Nanobody mutations at the surface of a YdhG-like protein

The surface covered by the nanobody combined a hydrophobic patch, formed largely by strands, with a neighboring aspartate, the edge of a helix and a loop offering a tyrosine ring and hydrogen-bonding groups. It belonged to the target, a YdhG-like domain-containing protein from Occultella.

Target sequence: MGGRVEDVTGGLDAPVREIVQRLRDLVAGTIPQVLEEPDPASGLIGYSFKPGTYTFLVAGIAPHTAHVNLMFARGAELADHDPGELLEGTGKRARHIRFVTATDVDRPGIQELLAEAARRTPRP

Starting nanobody: QLQLVESGGGLVQAGGSMRLSCAASRNNSRMTLGWHRQAPGKQRELVAKIIDEDTAAADSVKGRFTISRDNTKNTVYLQMNSLKVEDTAVYYCAALDFFFALEYWGQGTQVTVSS

In silico complex, binder last:
């Protein structure tokens, strides 16, 4: 079942919601063909070239009580494009960037990582 | 918080067919879904998996078992044909969320193949 963004963000404190909105704007601005897919059950706003799939999944916004993670499905492949060492995580493929304040969205390198993630993601 | 419930198991004669179902408590379309089995005294082994539309099966069941999914029902299936006594096992449904590095498992359903 698809959801609405407010079903993901409705219980969050205002600072966390601001980070989410800033990241939503950044993703849409960086990857204009990408489709936004709210997934309240997973606590995620997904971004893919075909909703409901893993193969075409680019990124996701996963809010928490006091921070937001920007998740990259192919984050392990992005290391050579991350001179600021923004990516965290130990999974086989996924990585994330952690955001505690809205100004964390202004850090250099985030947009370039999103663009590279999109370029590496297959199209349907 | 994903629950998986297997059904469709039971007793079947060798050479027969059986279809297992695994219903998920919510949408899992972006997850890797799979069937595993554990025979008495053996380790659990992968039987078949599906990622989006791509499937793979263990060599021991290729050509006999087919995994499929219906995302409108949040359900994955295992069609088992030409069953052999060695297919006797508890069959487990699994969903793997590589995005969050999470695994979900069902409680299992018994399949018994009699000669």
């Amino acid at each position: 079942m698809g959801g609405r963004v407010e079903d993901v963000t409705g219980g969050l404190d205002a600072p966390v919601r601001e980070i989410v909105q800033r990241l939503r704007d950044l993703v849409a601005g960086t990857i204009p063909q990408v489709l936004e897919e709210p997934d309240p059950a997973s606590g995620l706003i997904g971004y893919s070239f075909k909703p409901g799939t893993y193969t075409f999944l680019v990124a996701g916004i996963a809010p928490h009580t006091a921070h937001v993670n920007l998740m990259f499905a192919r984050g392990a492949e992005l290391a050579d494009h991350d001179p600021g060492e923004l990516l965290e995580g130990t999974g086989k493929r996924a990585r994330h960037i952690r955001f505690v304040t809205a100004t964390d969205v202004d850090r250099p390198g985030i947009q370039e990582l999103l663009a590279e993630a999109a370029r590496r993601t297959p199209r349907p | 918080q994903l629950q998986l419930v297997e059904s469709g198991g039971g007793l079947v004669q060798a050479g027969g067919s059986m279809r297992l179902s695994c219903a998920a408590s919510r949408n899992n379309s972006r997850m890797t879904l799979g069937w595993h089995r554990q025979a008495p005294g053996k380790q659990r082994e992968l039987v078949a998996k599906i990622i989006d539309e791509d499937t793979a099966a263990a060599d021991s069941v290729k050509g006999r078992f087919t995994i499929s999914r219906d995302n409108t029902k949040n359900t994955v299936y295992l069609q088992m044909n030409s069953l052999k006594v060695e297919d006797t096992a508890v069959y487990y449904c699994a969903a793997l969320d590589f995005f969050f590095a999470l695994e979900y498992w069902g409680q299992g359903t018994q399949v018994t193949v009699s000669s």

Residues are numbered sequentially along each chain, not by an antibody scheme. All structures and binding effects described here were predicted by computation, and none was measured.

In the starting model, the binder's CDR1 loop met target Asp39, Ser42, Gly52 and Thr53, while CDR2 lay against the target loop from Thr53 to Thr55. CDR3 touched target Tyr54 and covered the hydrophobic patch around Leu44, Leu57 and Met71. Each mutant was made from the best design so far and compared with it.

1. R30W put tryptophan in place of CDR1 Arg30, which had formed a salt bridge with target Asp39, hydrogen-bonded to Ser42 and the Gly52 backbone, and rested on Thr53. The mutant scored far below the starting design and was dropped. It could not be placed reliably on the target, plausibly because a bulky, neutral ring cannot supply the charge that paired with Asp39.

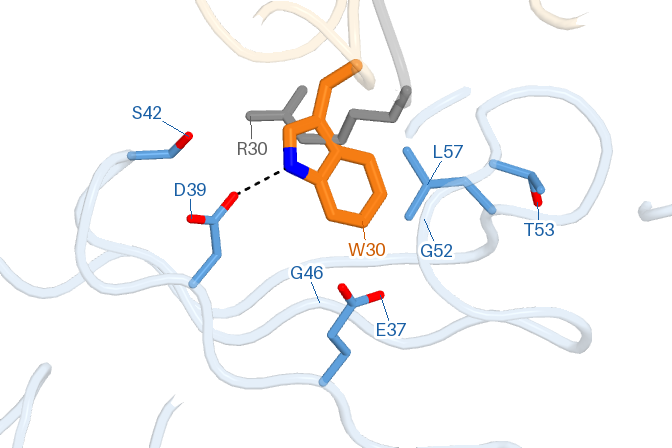
R30W near target Asp39, Ser42 and Thr53, with the old side chain in gray, the new one in orange and target residues in blue. Dashes in these pictures mark polar contacts in a single prediction; the text follows the consensus of the predictions, so the two can differ.

2. S29Y and D52L were made together. Binder Ser29 had hydrogen-bonded to the backbone of target Gly52, while Asp52 in CDR2 had lain against target Thr53 and Tyr54 and hydrogen-bonded to Tyr54 and Thr55. The pair was computed to be highly unfavorable and was discarded. No dependable binding arrangement emerged. Leucine's side chain cannot make the aspartate's hydrogen bonds, but either mutation could have been responsible.

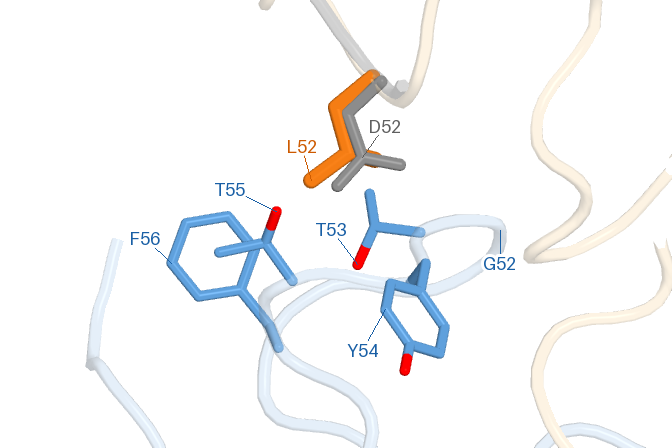
D52L, laid onto the earlier design's pose, beside target Thr53, Tyr54 and Thr55.

3. S29Q lengthened the CDR1 serine that had bonded to the target Gly52 backbone. The modelled interface deteriorated, so serine stayed. Gln29 still touched Gly52 without the hydrogen bond, and binder Arg26 lost its bond to target Ser42. A short side chain probably suited the close approach to this loop.

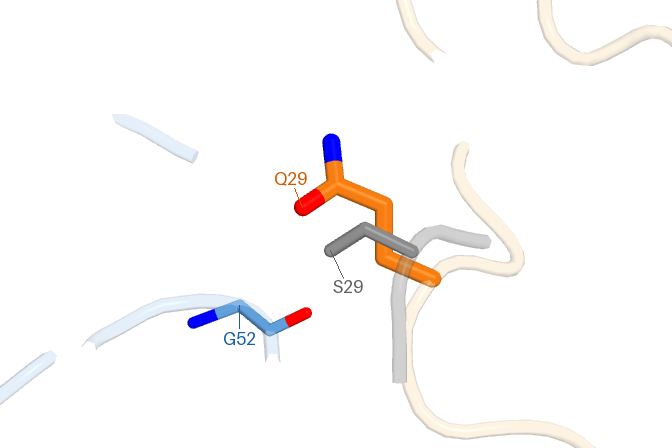
S29Q next to target Gly52.

4. R30Y exchanged the arginine paired with target Asp39 for tyrosine. The mutation was computed to be strongly unfavorable and was not kept. The binder shifted, with Tyr30 hydrogen-bonding to target Glu37 and leaning on Gly52 and Leu57. Binder Ser29 lost its packing against target Gly52, as did Phe100 against Met71. The new contacts apparently could not make up for the salt bridge and the original fit.

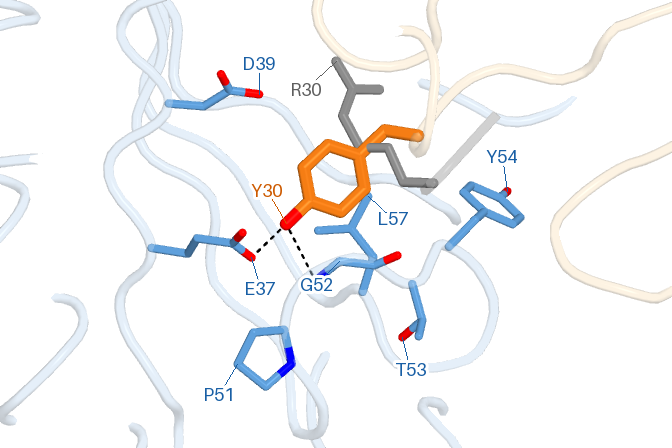
R30Y among target Glu37, Asp39, Gly52 and Leu57.

5. F99L and A101N both altered CDR3. Phe99 had covered target Leu44, Leu57, Ala59, Gly60, Met71 and Ala73, whereas Ala101 had made no lasting contact. The mutant scored above the starting design, and both mutations were carried forward. Leu99 retained Leu44, Leu57, Met71 and Ala73 as partners, and Asn101 grazed target Gly91 and Lys92. Leucine may have fitted the patch more comfortably than a rigid ring, although the two effects were not separated.

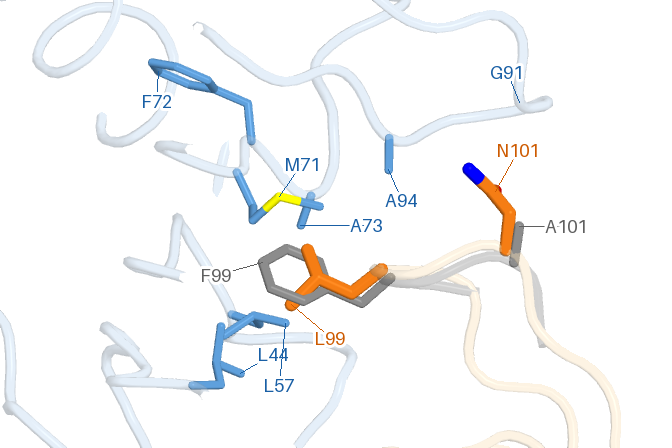
F99L and A101N with target Leu44, Leu57, Met71, Ala73 and Gly91.

6. R26I and F100W changed CDR1 and CDR3, respectively. Arg26 had touched target Ala41 and hydrogen-bonded to Ser42, and Phe100 had sat against target Leu44, Ala62 and Met71. The modelled interface deteriorated sharply, and the pair was rejected. With no trustworthy placement of the binder, a lost hydrogen bond and crowding by tryptophan both remained possible causes.

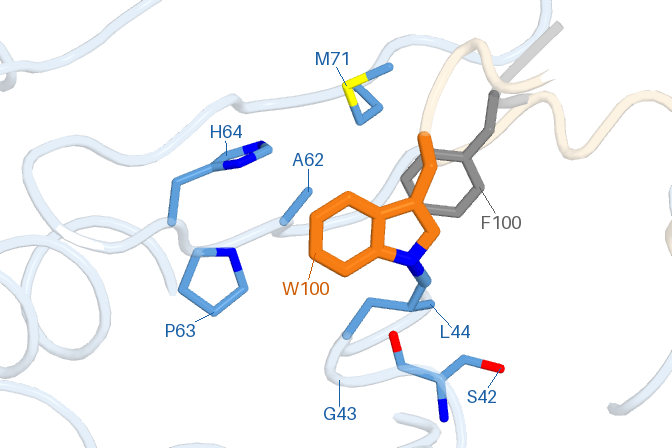
F100W near target Leu44, Ala62 and Met71.

7. N101S shortened the CDR3 asparagine that had brushed target Gly91 and Lys92. The mutant scored about level with the best design so far, and asparagine remained. Ser101 made only glancing contact with Gly91, suggesting that this position contributed little directly.

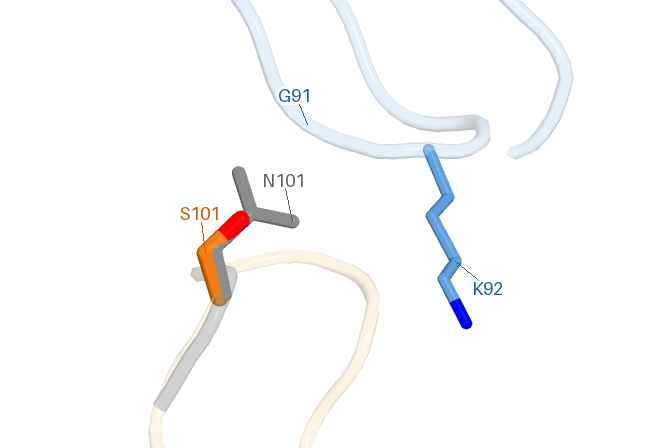
N101S beside target Gly91 and Lys92.

8. L99V trimmed the binder leucine resting on target Leu44, Leu57, Met71 and Ala73. It was computed to be unfavorable, so leucine was retained. Val99 reached Leu44 and Met71 but neither Leu57 nor Ala73, and was probably too short to span the patch.

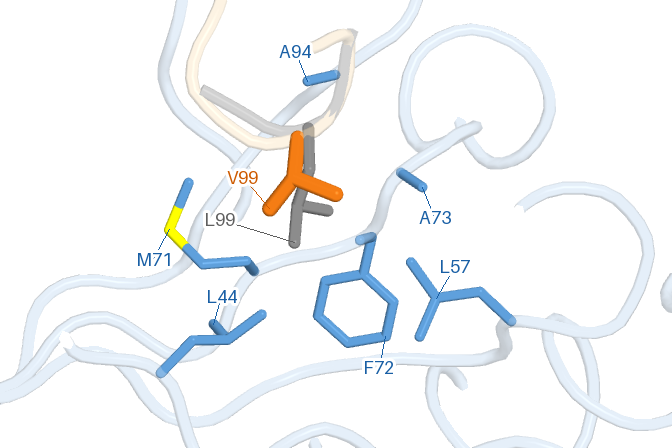
L99V with target Leu44, Leu57, Met71 and Ala73.

9. A56D added a negative charge at a CDR2 position that had no persistent target partner. The modelled interface was essentially unchanged, and the mutation was not adopted. Asp56 also stayed clear of the target, which likely explained the tolerance.

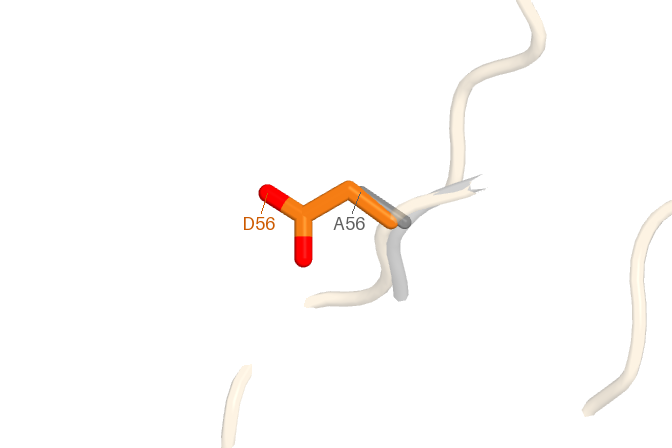
A56D, with no target residue close enough to be drawn.

10. F100L replaced the CDR3 ring lying on target Leu44, Ala62 and Met71. The modelled interface improved, making this mutant the best design so far. Leu100 only skimmed those residues and target Ser42, so the contacts did not explain the gain.

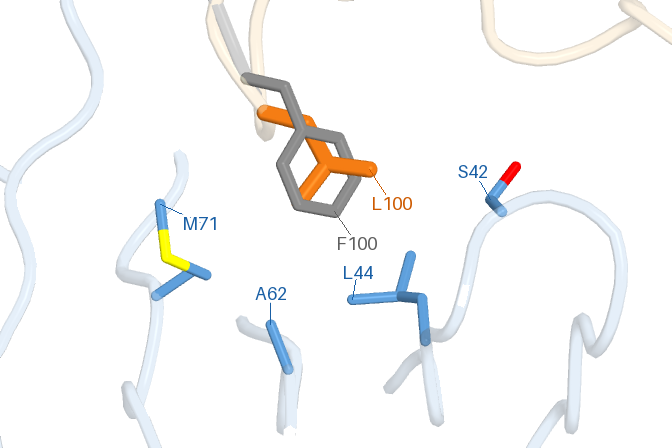
F100L near target Ser42, Leu44, Ala62 and Met71.

11. R30Q and L102K came together. At this stage binder Arg30 paired with target Asp39 and lay against Thr53, while Leu102 in CDR3 had no regular contact. The mutant scored far below the best design so far and was set aside. Gln30 touched target Gly52 and Thr53 without a salt bridge, and Lys102 found no partner. The missing charge pair was a likely cause, though an effect of the lysine could not be excluded.

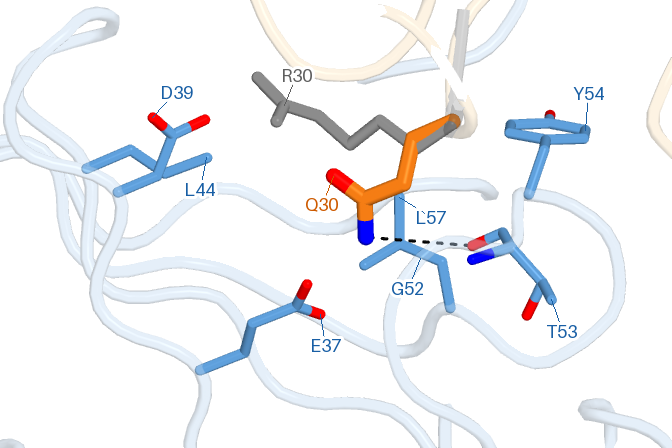
R30Q among target Asp39, Gly52 and Thr53.

12. D52N substituted an amide for the CDR2 carboxylate. Asp52 had hydrogen-bonded to the backbone of target Tyr54 and Thr55 and to the Thr55 side chain. The change was computed to be very unfavorable, and aspartate stayed. The mutant had no convincing bound position. Aspartate accepts hydrogen bonds at both oxygens, so turning one into a donor group may have disrupted the match with the loop.

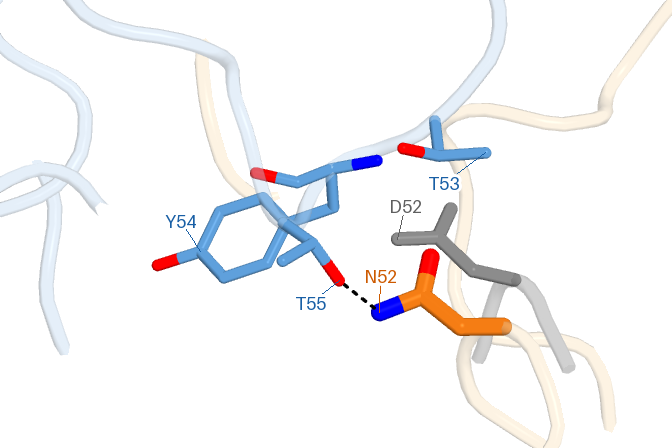
D52N beside target Thr53, Tyr54 and Thr55.

13. F98Y added a hydroxyl to the CDR3 ring that leaned on target Tyr54. The mutation was computed to be roughly neutral and was not carried forward. Tyr98 kept the same contact, so the hydroxyl seemed to add little.

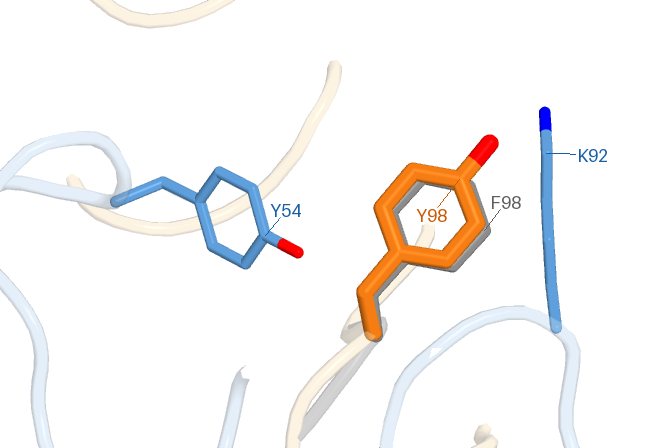
F98Y with target Tyr54 and Lys92.

14. L99W and N101T were combined in CDR3. Leu99 had covered target Leu44, Leu57, Met71 and Ala73, and Asn101 had lightly touched Gly91 and Ala94. The modelled interface deteriorated greatly, and neither mutation was kept. The binder's placement was uncertain. Tryptophan may have been too large for the patch, but it was not tested alone.

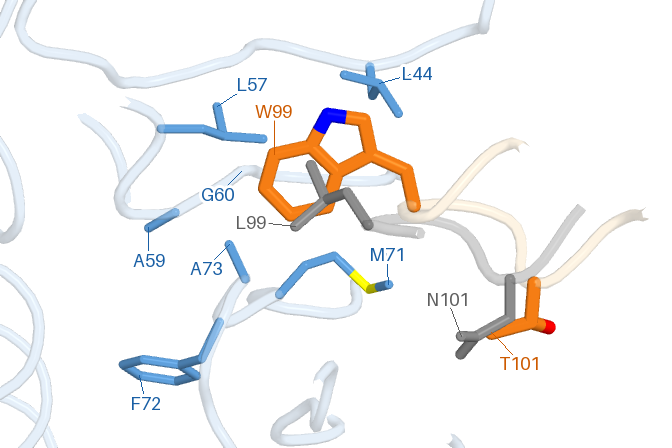
L99W and N101T with target Leu44, Leu57, Met71 and Ala73.

15. L99I swapped the binder leucine on that same patch for its isomer. The mutant scored about the same as the best design so far, which kept leucine. Ile99 contacted target Leu57, Met71 and Ala73 and traded Leu44 for Ala59. Similar hydrophobic volume apparently served equally well.

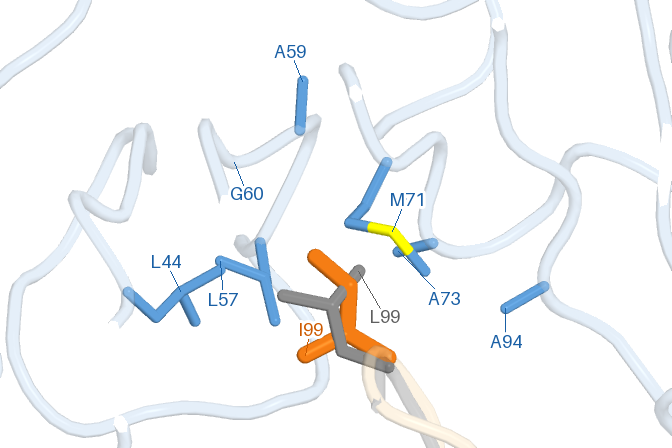
L99I among target Leu44, Leu57, Ala59, Met71 and Ala73.

16. R30K put another positive residue in place of the arginine contacting target Asp39 and Thr53. The mutant scored far below the best design so far and was dropped. Lys30 preserved the salt bridge and touched target Gly52 and Thr53. Binder Ser29 lost its packing on Gly52, while Phe98 gained contact with target Arg93. Charge alone thus seemed insufficient, and arginine's reach and flat guanidinium group probably mattered too.

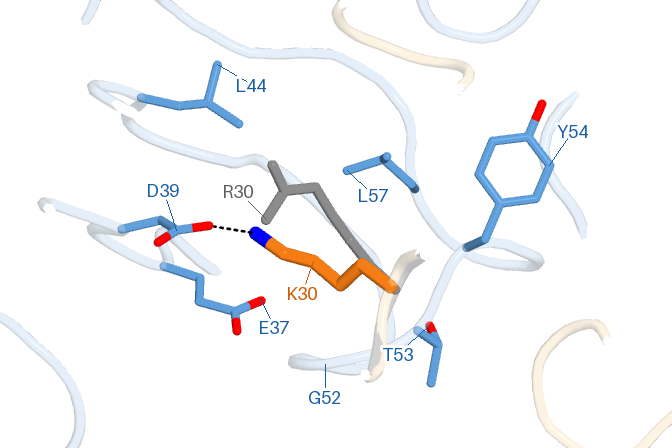
R30K near target Asp39, Gly52 and Thr53.

17. R30F introduced a nonpolar ring where binder Arg30 had met target Asp39 and Thr53. It was computed to be highly unfavorable, and arginine was retained. No reliable complex was predicted, presumably because phenylalanine offered neither arginine's charge nor its hydrogen-bonding geometry.

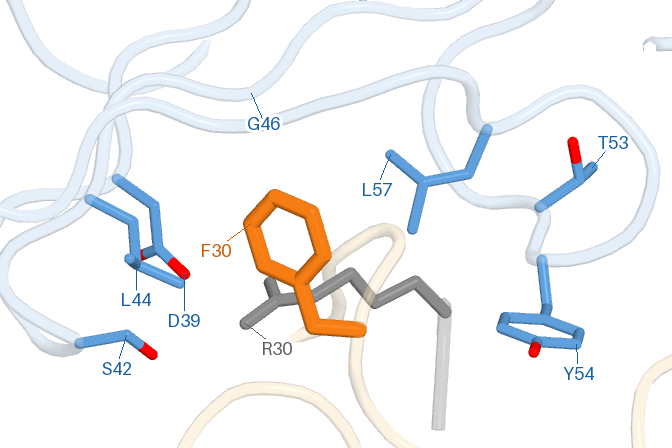
R30F with target Asp39, Ser42, Leu44 and Thr53.

The best design overall carried F99L, F100L and A101N. It scored far above the starting design, and its interface was predicted with confidence.

Final nanobody: QLQLVESGGGLVQAGGSMRLSCAASRNNSRMTLGWHRQAPGKQRELVAKIIDEDTAAADSVKGRFTISRDNTKNTVYLQMNSLKVEDTAVYYCAALDFLLNLEYWGQGTQVTVSS

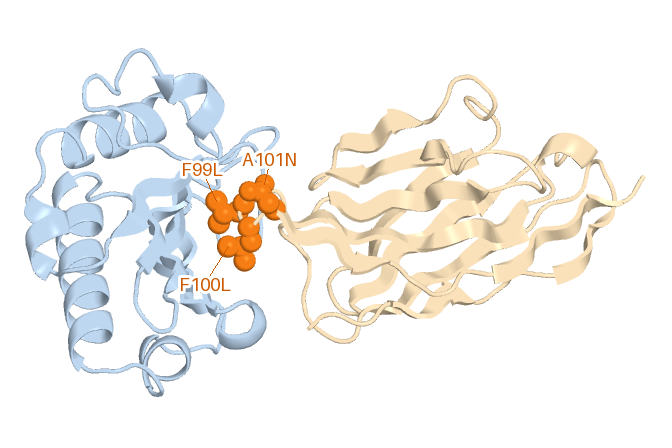
The final complex, with the target in pale blue, the binder in pale orange and the side chains changed by F99L, F100L and A101N as orange spheres.

Against this target, the predictions favored precise polar contacts next to moderately sized hydrophobic side chains. The polar side called for binder Arg30 facing target Asp39, Asp52 bonding to the loop at target Tyr54 and Thr55, and a small Ser29 against target Gly52. Even lysine at 30 or asparagine at 52 carried a large predicted penalty. Binder Arg26 at target Ser42 and Ile51 at target Tyr54 also contributed contacts, although neither was tested alone.

On the hydrophobic side, the predictions favored leucine or isoleucine at binder position 99 and leucine at 100, with either phenylalanine or tyrosine at 98. Position 56 tolerated aspartate, and 101 accepted asparagine or serine. The models argued against aromatic residues at 30, glutamine at 29 and a side chain as short as valine at 99. Tryptophan at 99 or 100 also appeared worth avoiding, though that evidence came only from double mutants.